# Mutations in a minibinder against a Mycobacteroides SRPBCC family protein

The target was an SRPBCC family protein from Mycobacteroides. Its site combined a helix bearing arginines and aromatic residues with a neighboring strand and loops.

Target sequence: MPFIKRCYPASVDRVWSVFVGLEDPAPDEPGLWSFDATGYEPVVGKKFNLRCLPILGTRFNGNFDCKVIAVEPQKLWVTTLEAEASRGPSARWVQQVAFTDHYGGTILNWNLSGVQTADPHERFLYRFYSGSASQALTDLGNYLERTRPQLWQTAR

Starting binder, 90 residues: MRDDADEEDRRLMRAAVRSHFPHFDGSLSPRTAEAAVRILAKFLFGDISQRETRKALKRLGFSRSERRRLISKARRLFFIPVFSFFDELS

All structures and outcomes here reflect a computational model's view of the interface, and none was measured in a lab. Each round mutated the parent, meaning the best design up to that point.

## Round 1: F45I

Binder Phe45, in helix 2, rested against target Phe124, Arg127 and Phe128. Introduced into this binder, F45I was a large setback for predicted binding. The variant could not be placed reliably on the target. Isoleucine may have lacked the reach and flat face to cover this aromatic patch.

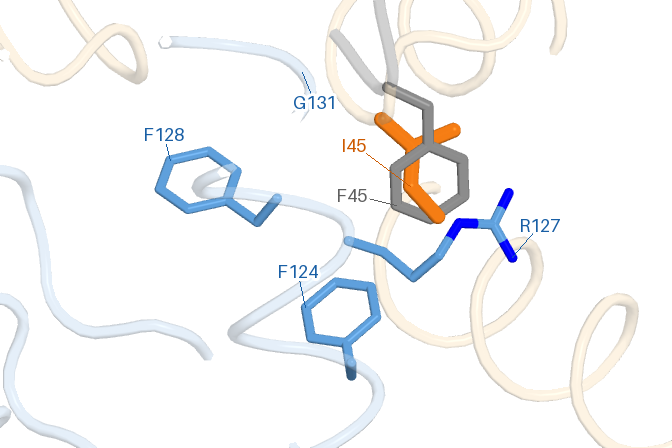
F45I, with the old side chain in gray, the new one in orange, and target Phe124, Arg127, Phe128 and Gly131 in blue. Each close-up shows one of several predicted models, with close polar atoms joined by dashes; some don't hold up in repeat predictions, and the text doesn't count them.

## Round 2: A5D

Binder Ala5, in helix 1, touched target Arg123. With A5D in place, the binder was predicted to bind more tightly, and it became the parent. Asp5 kept the contact and added a salt bridge to Arg123, so charge pairing was the likely benefit. The binder also shifted, bringing its Met1 against target Arg123 and Arg127.

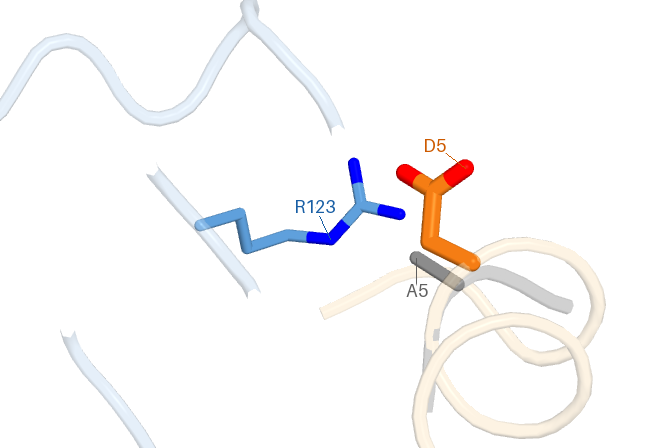
A5D beside target Arg123.

## Round 3: L44K

Binder Leu44, in helix 2, lay against target Phe128. Per the model, L44K probably lowered affinity sharply, and it was dropped. No dependable binding arrangement emerged. A charged lysine was presumably costly to bury where leucine had offered a nonpolar surface.

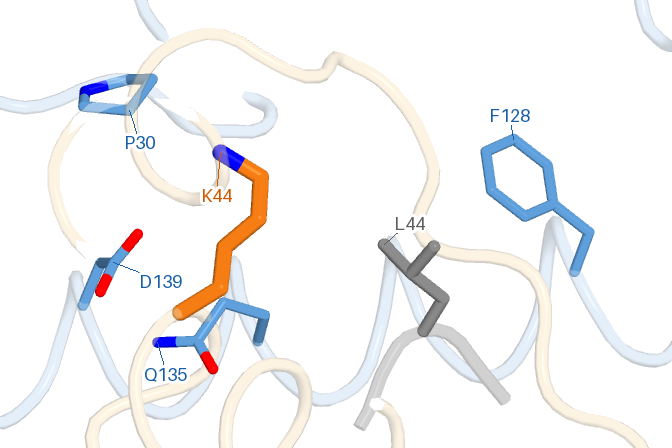
L44K laid onto the parent's pose, with target Pro30, Phe128, Gln135 and Asp139.

## Round 4: L44P

The same binder leucine, next to target Phe128, was changed to proline. Placed in the parent, L44P seemed highly unfavorable to modelled binding. Pro44 still touched Phe128, but the binder moved and its Phe78 left target Gly131 and Ser132. Proline lacks a backbone amide hydrogen and may have distorted helix 2.

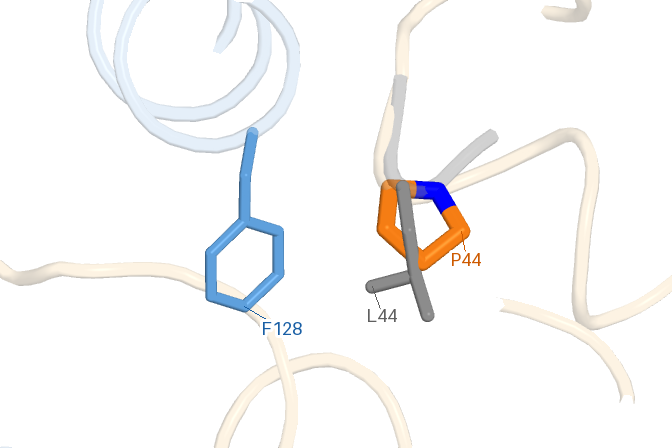
L44P beside target Phe128.

## Round 5: L77V and F78S

Binder Leu77, in helix 4, touched target Leu53, while binder Phe78, in the following loop, spanned target Phe128, Gly131, Ser132 and Gln135. The binder bearing L77V and F78S was predicted to stick worse than the parent. In a shifted pose, Val77 still met Leu53, but Ser78 reached only Ser132, and binder Ile80 lost its backbone hydrogen bond to target Arg51. Removing the ring was a plausible cause, though neither mutation was tested alone.

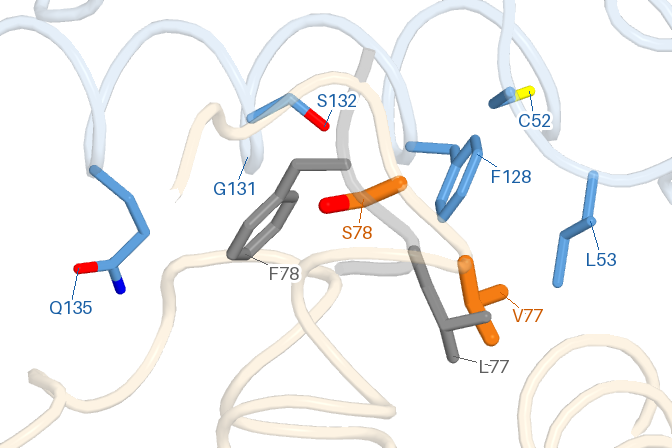
L77V and F78S with target Cys52, Leu53, Phe128, Gly131, Ser132 and Gln135.

## Round 6: I80D

Ile80, in the binder's strand, touched target Pro30 and shared a backbone hydrogen bond with target Arg51. The model said I80D greatly weakened the interface. It gave no trustworthy pose, so the new contacts were unknown. Aspartate is a poor strand former and costly to shield from water, and either property could have upset the pairing.

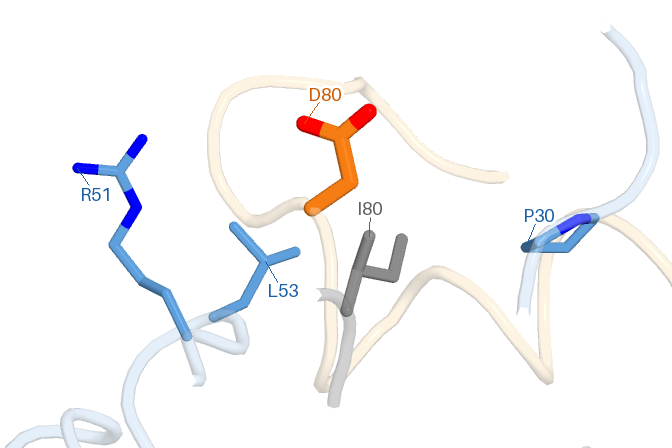
I80D laid onto the parent's pose, with target Pro30, Arg51 and Leu53.

## Round 7: L77M and V82S

Binder Leu77 contacted target Leu53, while Val82, in the binder's strand, touched target Arg51 and paired with the backbone of target Asn49. Introduced together, L77M and V82S were an improvement for predicted binding, and both joined A5D in the parent.

Met77 only grazed target Cys52, Leu53, Ile55 and Phe128. Ser82 kept valine's interactions, and binder Ile80 left target Pro30. These contacts did not explain the gain, and neither mutation could be credited separately.

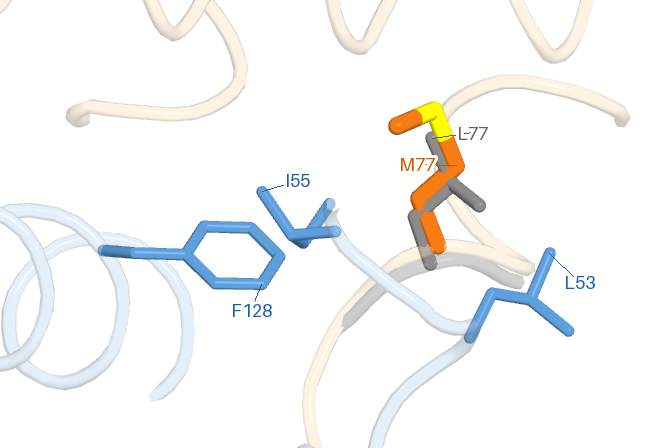
L77M with target Leu53, Ile55 and Phe128.

## Round 8: G46A

Binder Gly46, in the loop after helix 2, just reached target Gly131. With G46A in place, the binder was expected to bind about as before, so the parent stayed. Ala46 brushed target Gly131 and Ser134, suggesting room for a methyl group but little for it to grip.

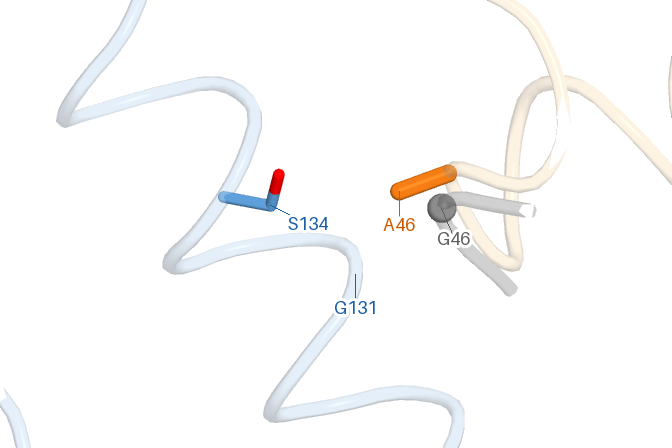
G46A near target Gly131 and Ser134.

## Round 9: H20M

Binder His20, in helix 1, leaned on target Leu53 and hydrogen-bonded to the backbone of target Pro54. Per the model, H20M probably did not alter affinity much, and it was not kept. Met20 retained the Leu53 contact without the hydrogen bond, which implied that the bond contributed little.

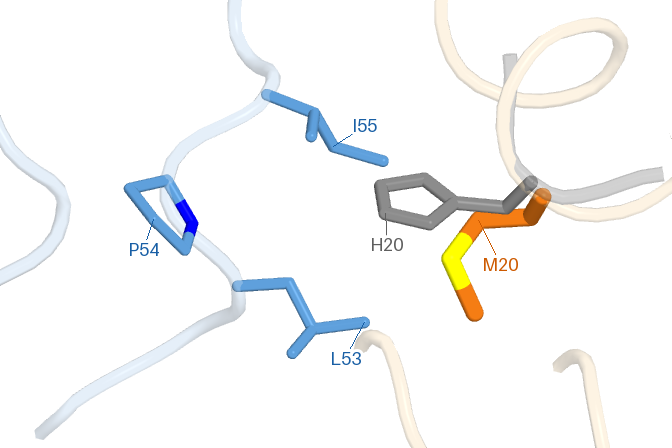
H20M with target Leu53, Pro54 and Ile55.

## Round 10: D6E and R75Y

Binder Asp6 in helix 1 and Arg75 in helix 4 formed salt bridges with target Arg127 and Asp139, respectively. Placed in the parent, D6E and R75Y appeared strongly unfavorable to computed binding. The pose changed, leaving Glu6 in faint contact with Arg127 and Tyr75 against target Gln135, which binder Phe78 no longer touched. Losing both salt bridges probably hurt, but each mutation's share was unresolved.

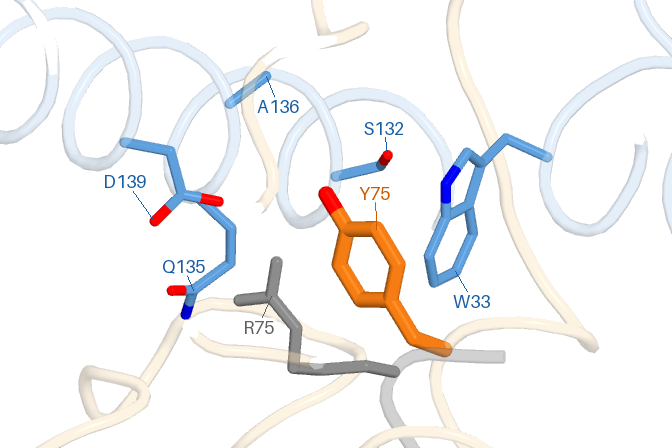
R75Y with target Trp33, Ser132, Gln135, Ala136 and Asp139.

## Round 11: M1I

Met1, at the binder's N-terminus, lay along target Arg123 and Arg127. The binder bearing M1I was predicted to stick about as well as the parent, which was retained. Ile1 touched only Arg127. Nearby acidic binder residues still engaged Arg123, perhaps making the lost contact dispensable.

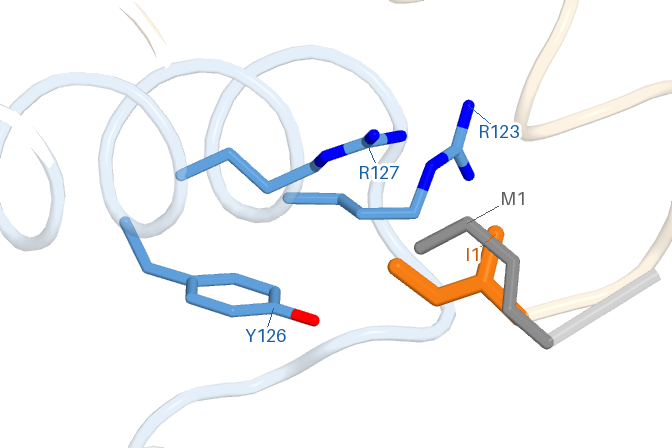
M1I with target Arg123, Tyr126 and Arg127.

## Round 12: H20R

Binder His20, which met target Leu53 and the Pro54 backbone, was next changed to arginine. The model said H20R left the interface about as strong, and the parent stood. Like methionine, arginine kept the Leu53 contact and lost the hydrogen bond. Its long hydrocarbon stem may have supplied enough packing.

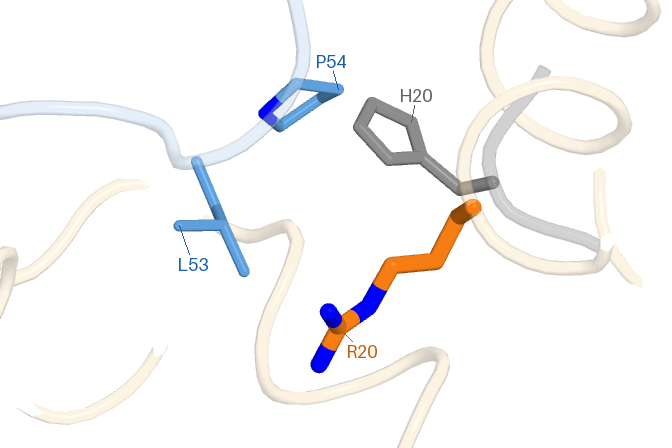
H20R with target Leu53 and Pro54.

## Round 13: L44R and R76M

Binder Leu44 sat against target Phe128, while binder Arg76, in helix 4, skimmed target Leu53. Introduced into this binder, L44R and R76M were a major setback for predicted binding.

Arg44 touched target Phe128 and Ser132 and hydrogen-bonded to the Phe128 backbone, and Met76 grazed target Phe35. The binder shifted, losing contacts from its Leu12, Ala16 and Phe78. The earlier lysine and proline results pointed to the loss of Leu44, although R76M could have contributed.

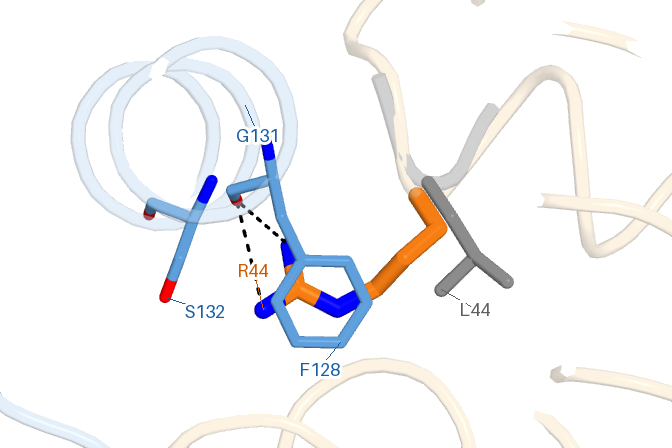
L44R with target Phe128, Gly131 and Ser132.

## Round 14: R76Q

Binder Arg76, with its marginal contact to target Leu53, was now mutated alone. Carrying R76Q, the binder was modelled to bind much as before, and the parent remained. Gln76 was equally peripheral, which probably explained the tolerance. Binder Arg75 gained a salt bridge to target Glu29 without evident benefit.

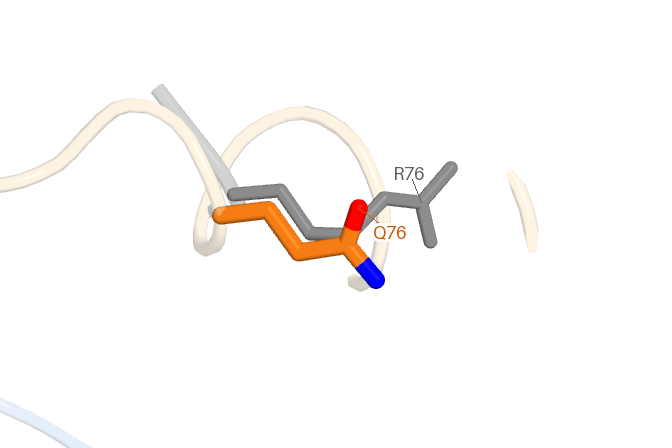
R76Q, with no target residue close enough to be drawn.

## Round 15: I80M

In this parent, binder Ile80 held target Arg51 through a backbone hydrogen bond. Per the model, I80M probably made little difference to affinity, and it was set aside. Met80 preserved the bond. Together with I80D, this suggested that nonpolar character mattered more here than exact shape.

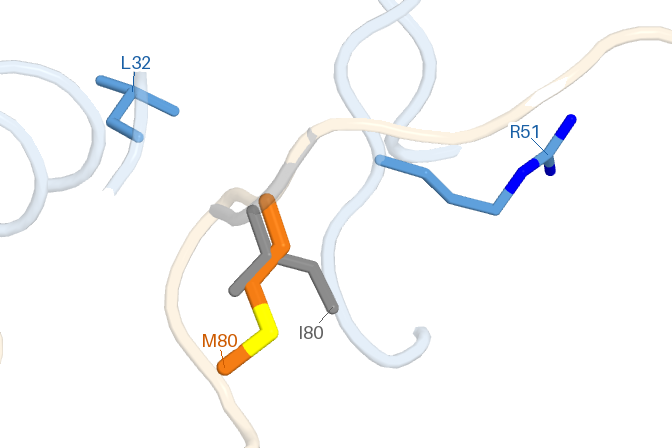
I80M with target Leu32 and Arg51.

## Round 16: P81V

Pro81, in the binder's strand, nestled against target Gly31, Leu32 and Leu50. Placed in the parent, P81V seemed inconsequential for predicted binding and was not carried forward. Val81 formed backbone hydrogen bonds with Gly31 and Leu32 and touched target Ser34, Phe35, Phe48 and Leu50. Losses elsewhere may have offset this, since binder Ala16 left target Ile55 and binder His20 lost its bond to target Pro54.

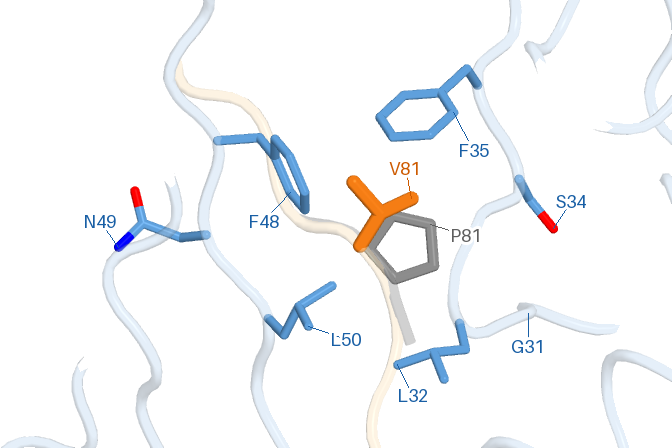
P81V with target Gly31, Leu32, Ser34, Phe35, Phe48, Asn49 and Leu50.

## Round 17: E8D and P81D

Binder Glu8, in helix 1, formed a salt bridge with target Arg123, and binder Pro81 contacted target Gly31, Leu32 and Leu50. The model said E8D and P81D together weakened the interface.

The shorter Asp8 scarcely reached Arg123, while Asp81 traded proline's contacts for a salt bridge with target Arg51. The binder moved, and its Leu44 left target Phe128. The new charge pair apparently did not repay these losses, though neither mutation was isolated.

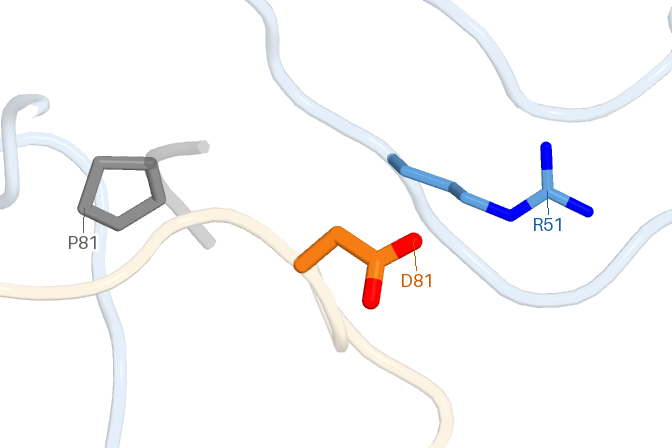
P81D beside target Arg51, with the parent laid onto the new pose.

## The final design

The best design came from round 7 and carried A5D, L77M and V82S. It was predicted to bind far better than the start, with a confidently modelled interface.

Final sequence: MRDDDDEEDRRLMRAAVRSHFPHFDGSLSPRTAEAAVRILAKFLFGDISQRETRKALKRLGFSRSERRRLISKARRMFFIPSFSFFDELS

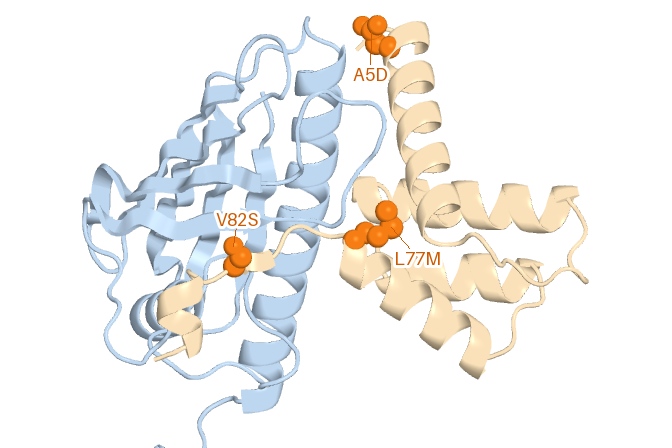
The final complex, with the target in pale blue, the binder in pale orange and the side chains that differ from the start as orange spheres.

## What this target wants from a binder

The predictions favored acidic residues on binder helix 1, with Asp5, Asp6, Glu8 and Asp9 facing target Arg123 and Arg127, plus binder Arg75 opposite target Asp139. They also favored nonpolar cover for target Phe124 and Phe128, supplied by binder Leu12, Met13, Leu44 and the ring of Phe45. Binder Phe78 lay along the target helix, and Phe79, never mutated, sat between that helix and the target strand.

Binder positions 80 to 82 paired with the backbone of target Asn49 and Arg51. The model accepted isoleucine or methionine at 80 and proline or valine at 81, and favored Met77 and Ser82 as a pair. Binder positions 1, 20, 46 and 76 tolerated the single mutations tried, without gain.

The predictions argued against a positive charge or proline at binder position 44, isoleucine at 45 and aspartate at 80. Paired mutations also cautioned, less specifically, against removing the Phe78 ring, disturbing the salt bridges at 6, 8 and 75, or placing aspartate at 81.